# Tuning a nanobody against flagellar FliJ

The target is the bacterial flagellar protein FliJ: MFFKETRREIHKALIRDREENVRFNEMIIESYQKMEKLYRSYPGRAEREKADEYRKMVSQWKSNLASARGRLAQAKREYDEMYRDKQSLPLIQSGIFEET

The starting binder is a 123-residue nanobody: QVQLVETGGGLVQAGGSLRLSCVASGGSFYINFMGWFRQAPGKERDFVAGIANPGGFTYYQDSVKGRFTISRDNAKNTVYLQMNSLKPEDTAVYYCKAFLQKSPFDFEVSSVWGRGTLVTVSS

Here is the predicted structure of the unmutated complex.
């Protein structure tokens, strides 16, 4: 009882950590998007060049976001596979398939 | 290796104020985000407030908006959390978290947690 629930809670904590990382990436992207919008609102070549730099950072951080979302999805799949409704696993191991 | 050290926690009466500090040290890193999380006994860790690079845009949990203010000093790699109008439900261990890169051109991101600082708000 105690060890099984502790391991499951550790895996839930991993999922929460992955969710936090996704949210962090979304906040960073939003910050770069706001900076691009701000600099693009100003006249001048230097300001447009800075806005273009911020746009490039958005693109690069979107790749980080995709990776963070992938890690979250993987953690959720591993949790489901490891801690699926255990009622199905005992039925599979009962040897029902040996008759066919 | 980067370390985060929180200071400023303690015991305070409801309605009072505290100022938390989180100092990042231990190398040359680009810090994308620094923020505060808190965990009350028996509860999950909650986001409280954060400040992002570039631009210093701030983010707050709804329950602390108007009472808490996050700020930073980039020269010192430090963020501050000014907590005003404290309530007993703000009692928690407050953790600092940072997301960082080795350089602005390296998009491999790592994160680090501080050890936490206890804030107790008594009635």

The site is a helical surface of FliJ, with a charged patch at R16, D17 and E20, a largely hydrophobic stretch from F24 to M35, and a neighboring group around M57 and W61. The nanobody's framework and CDR3 meet the charges, CDR1 and CDR2 cover the hydrophobic stretch, and CDR3 also reaches target F24 and the W61 group. Numbering is sequential along each chain and follows no antibody scheme.

Every structure and binding outcome here is computed, and none has been measured. Each candidate makes one substitution in the parent, the best design so far.

1. P54→V replaces a CDR2 proline that rests against target Y32, M35 and Y54. As far as binding goes, the substitution is predicted to be beneficial, and this candidate becomes the parent. Valine touches target S31 and Y32, while binder R45 loses its salt bridge to target E20. The contacts don't explain the gain, though removing proline's constraint may let the loop settle better.

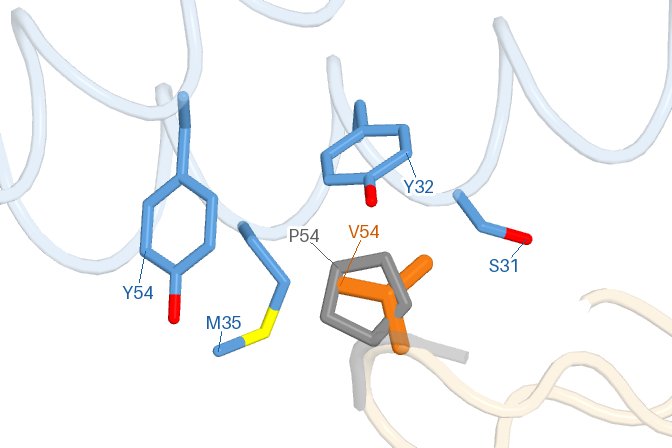
P54→V, with the old side chain in gray, the new one in orange, and target S31, Y32, M35 and Y54 in blue. Here and below, any dashes link polar atoms that lie close in one sampled model; only those that persist from model to model count as bonds in the text.

2. F33→R changes a CDR1 phenylalanine lying on target F24, M27 and I28. The prediction marks this as a far worse binder, so the parent stays. No reliable pose emerges for the arginine variant. A plausible reason is the cost of putting a charge against three hydrophobic side chains.

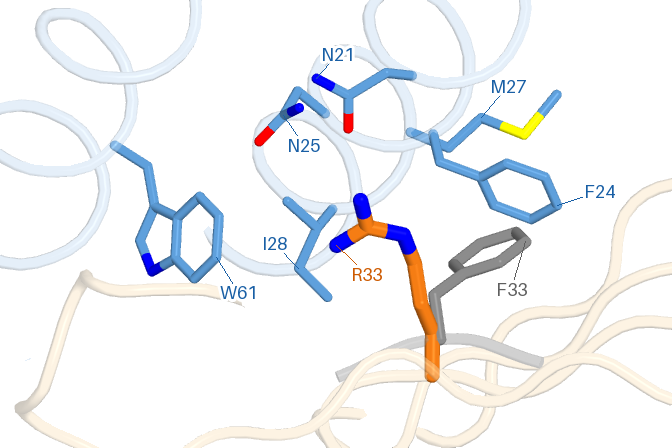
F33→R, shown with target residues including F24, M27 and I28.

3. A52→Q lengthens a CDR2 alanine that only grazes target S31. The computed result is a worse binder, which is set aside. Glutamine reaches target I28 and S31. Elsewhere, binder R45 regains its salt bridge, binder F99 meets target N21, and binder N32 leaves target W61. Despite the added contacts, a long polar side chain may fit poorly here.

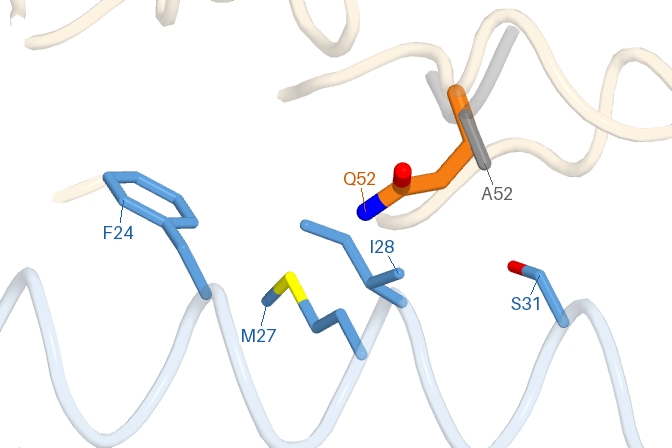
A52→Q beside target F24, M27, I28 and S31.

4. N32→K alters a CDR1 asparagine that touches target W61 in the parent. The expected effect is that binding gets neither stronger nor weaker, and the parent keeps asparagine. Lysine touches the same tryptophan, suggesting that this contact can be made by either side chain.

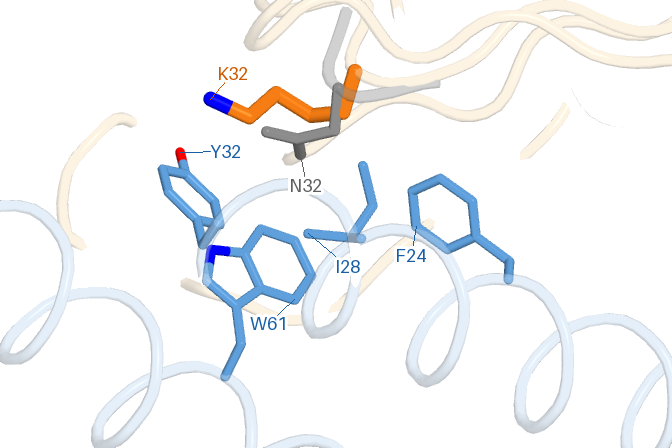
N32→K with target F24, I28, Y32 and W61.

5. A52→V returns to the CDR2 alanine at the edge of target S31. It yields a binder predicted to grip the target more firmly than the parent does, and it is carried forward. Valine sits against target M27, I28 and S31. Compact and nonpolar, it probably fills space that alanine leaves empty, without glutamine's length or an amide in need of hydrogen bonds.

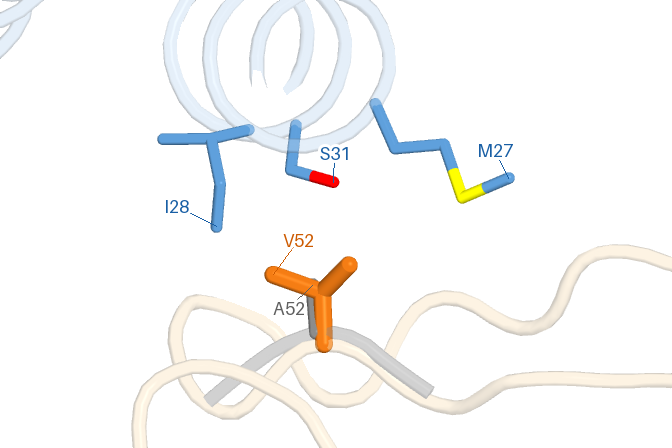
A52→V beside target M27, I28 and S31.

6. Y59→Q replaces a CDR2 tyrosine that lies against target M27 and E30 and hydrogen-bonds to target S31 and the M27 backbone. For binding, the change is predicted to be detrimental, and it is dropped. Glutamine still touches target M27 but makes neither hydrogen bond. Being polar seems insufficient without the tyrosine's reach and shape.

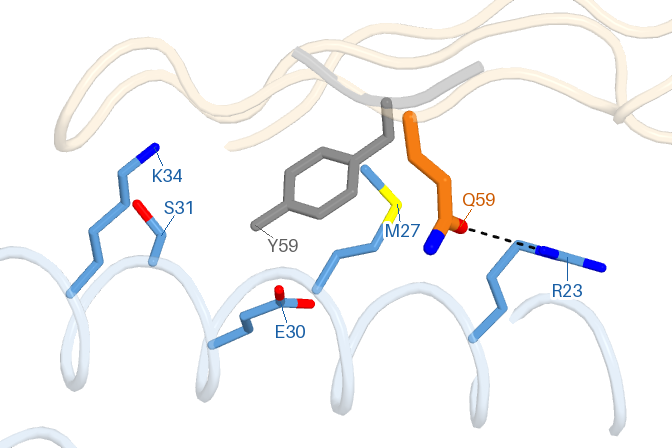
Y59→Q with target R23, M27, E30, S31 and K34.

7. F57→I swaps a CDR2 phenylalanine that covers target S31, K34 and M35. This candidate is modelled as a worse binder, and the parent stands. Isoleucine keeps only the S31 contact, although binder Y59 gains a hydrogen bond to target E30. The smaller, branched side chain apparently cannot span the helix turn that the ring covers.

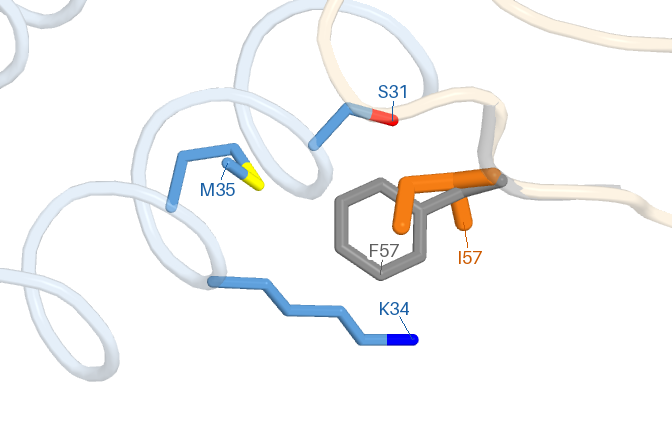
F57→I beside target S31, K34 and M35.

8. F107→Y adds a hydroxyl to a CDR3 residue that contacts target M57, Q60 and W61 and hydrogen-bonds through its backbone to target N64. The prediction: a worse binder, so phenylalanine stays. Tyrosine gains a hydrogen bond to target Q60 and loses the W61 contact, keeping the rest. Binder Y59 also trades its bond to the target M27 backbone for one to E30. The new polar contacts may not repay the lost aromatic packing.

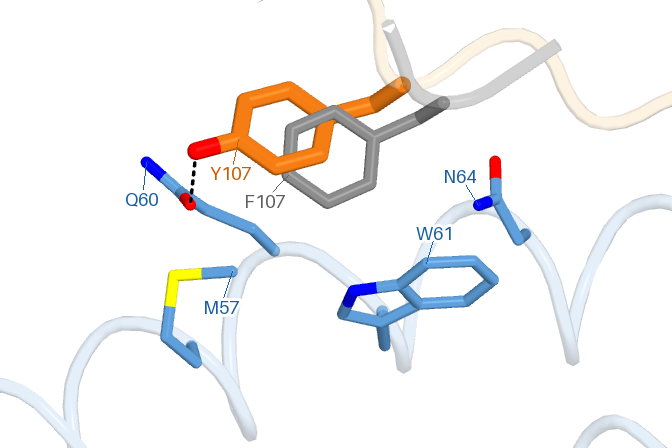
F107→Y with target M57, Q60, W61 and N64.

9. Q101→L changes a CDR3 glutamine that leans on target W61. The expected effect is weaker binding, and the substitution is not kept. Leucine makes no consistent contact with the target. Extra hydrophobicity presumably offers little when the side chain fails to settle on the surface.

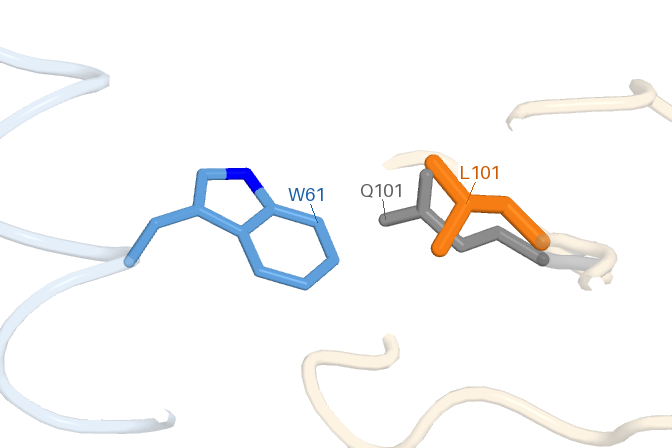
Q101→L and target W61.

10. Y59→L puts a nonpolar side chain in place of the tyrosine that contacts target M27, E30 and S31. It yields a binder predicted to hold the target far less firmly, and the parent is unchanged. Leucine touches only target M27, both hydrogen bonds vanish, and binder V52 loses its own contact with M27. The tyrosine may therefore help seat its neighbors as well.

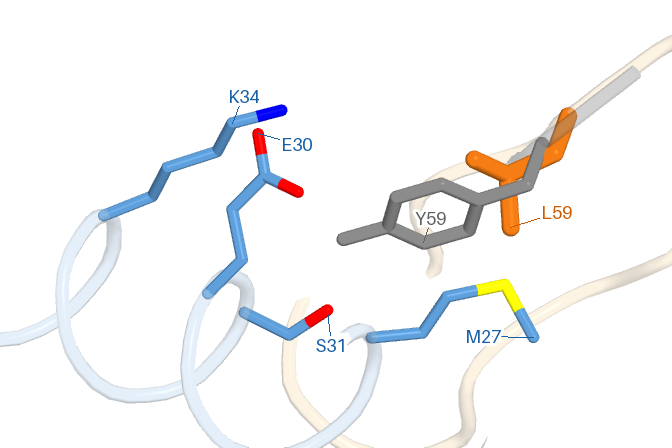
Y59→L with target M27, E30, S31 and K34.

11. V54→Q replaces the CDR2 valine that sits on target S31 and Y32. In terms of binding, it is computed to be detrimental, so valine remains. Glutamine contacts target Y32 and Y54, hydrogen-bonding to the latter, but leaves S31. Binder Y59 again swaps its bond to the target M27 backbone for one to E30. A short nonpolar side chain may position this loop better than a long polar one.

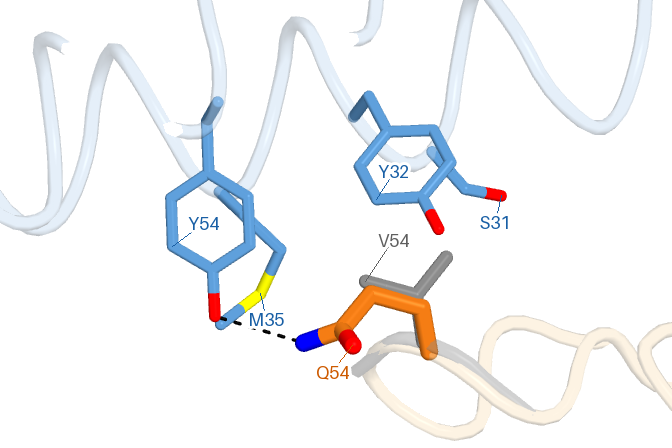
V54→Q beside target S31, Y32, M35 and Y54.

12. Y59→A removes the ring that rests on target M27 and E30, along with its hydrogen-bonding hydroxyl. The prediction points to a worse binder, and tyrosine is retained. Alanine keeps just the M27 contact, so the lost bonds and packing are again the likely cost.

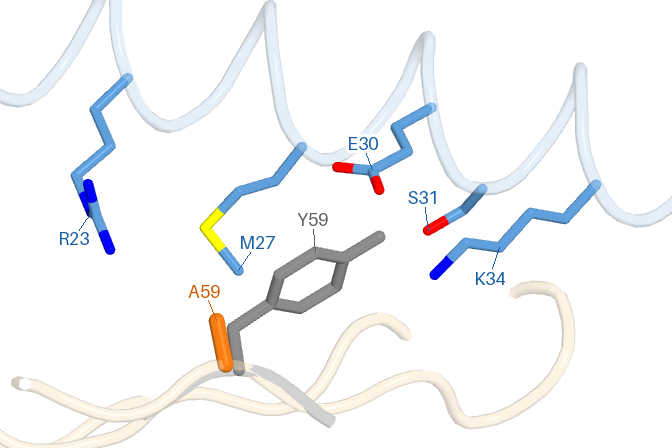
Y59→A with target R23, M27, E30, S31 and K34.

13. F57→L revisits the phenylalanine spanning target S31, K34 and M35. The modelled outcome is a worse binder, which is not carried forward. Leucine reaches target S31 and K34, and binder Y59 picks up a hydrogen bond to target E30. Like isoleucine, leucine misses target M35, which suggests that the ring's reach to this methionine matters.

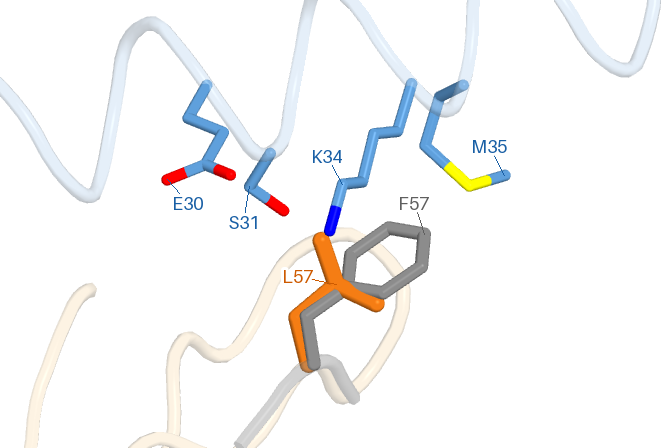
F57→L beside target E30, S31, K34 and M35.

14. G55→L adds a side chain to a CDR2 glycine that just brushes target M35. Binding is expected to get much weaker, and the parent keeps glycine. Leucine contacts target S31, Y32 and M35, but binder V52 comes away from target M27. The added bulk may displace the loop, or the turn may need a backbone shape that glycine adopts most easily.

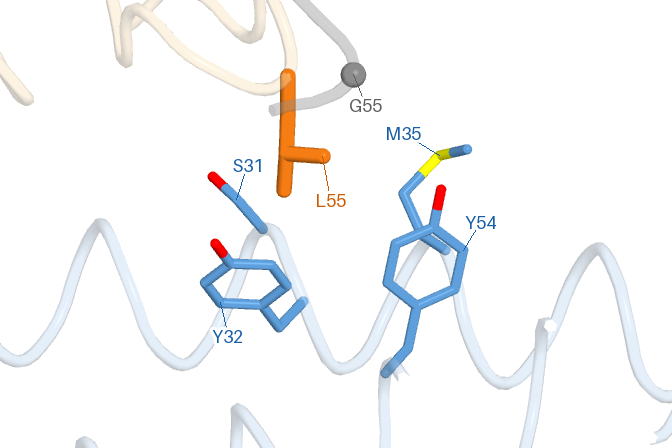
G55→L with target S31, Y32, M35 and Y54.

15. F99→Y adds a hydroxyl to a CDR3 ring lying against target F24. The resulting binder is predicted to grip more firmly, and it becomes the parent. Tyrosine keeps the F24 contact and adds no other, so the contacts leave the gain unexplained.

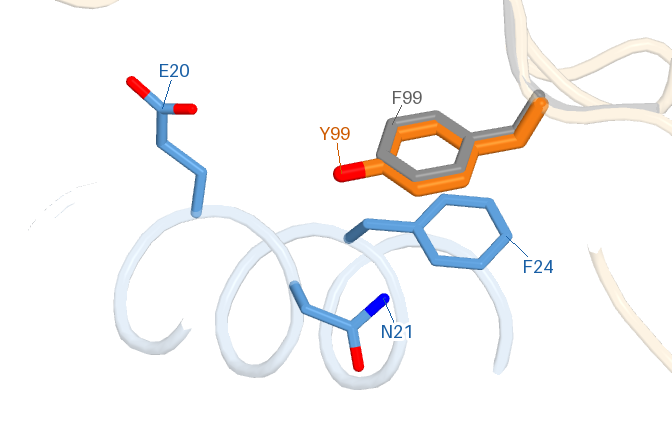
F99→Y beside target E20, N21 and F24.

16. Y59→L is now made in the parent carrying Y99, where binder Y59 still engages target M27, E30 and S31. Its predicted effect on binding is strongly detrimental, and the parent stays. Leucine again keeps only the M27 contact, and this time binder F47 loses its hold on that methionine. Both leucine candidates disturb a neighbor's packing, which may be why they fare worse than glutamine or alanine.

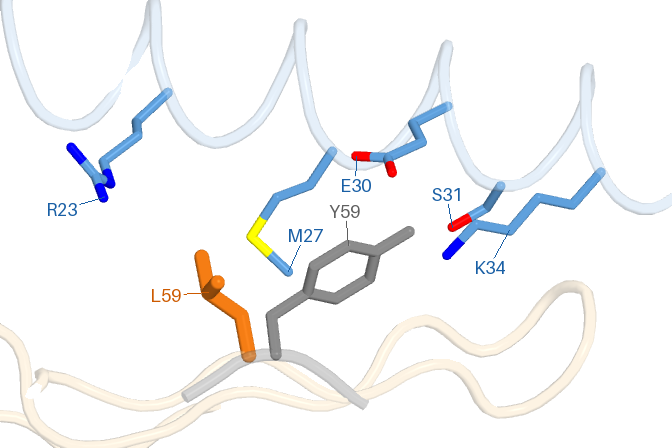
Y59→L with target R23, M27, E30, S31 and K34.

The best design overall comes from candidate 15. It combines A52→V, P54→V and F99→Y, has a confidently modelled interface, and is predicted to bind far better than the starting nanobody.

Its sequence is: QVQLVETGGGLVQAGGSLRLSCVASGGSFYINFMGWFRQAPGKERDFVAGIVNVGGFTYYQDSVKGRFTISRDNAKNTVYLQMNSLKPEDTAVYYCKAYLQKSPFDFEVSSVWGRGTLVTVSS

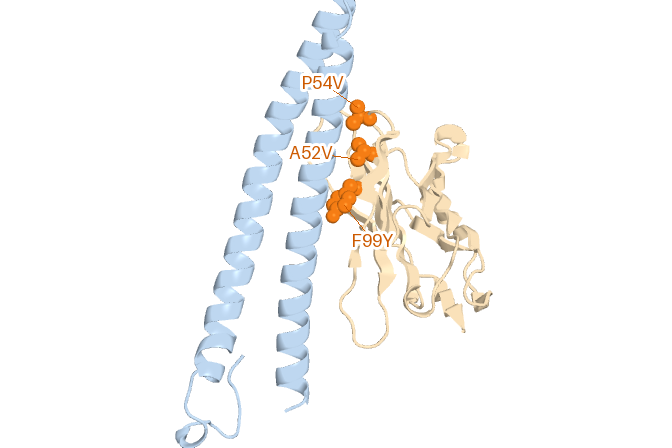
The final complex, with the target in pale blue, the binder in pale orange and the side chains that differ from the start as orange spheres.

So what does FliJ want from a binder? Along target M27 to M35, the predictions favor a closely fitted CDR2, with compact valines at binder positions 52 and 54, glycine at 55, and phenylalanine at 57 to reach target M35. Binder position 59 favors tyrosine, which combines packing with hydrogen bonds that none of the tested replacements supplies.

Around target F24 and W61, the predictions favor aromatic rings at binder F33, Y99 and F107, and glutamine over leucine at 101. Binder position 32 accepts asparagine or lysine. At the charged patch, the final model pairs binder E44 with target R16, binder R45 with target E20, and binder K97 with target D17 and E20, though no candidate substitutes these residues.

The changes to avoid, by these predictions, are arginine at binder position 33, glutamine at 52 or 54, bulk at 55, loss of the ring at 57 or 59, and a hydroxyl at 107. A new contact or hydrogen bond is a poor guide on its own, since several candidates gain one while giving up existing packing and are predicted to bind less well.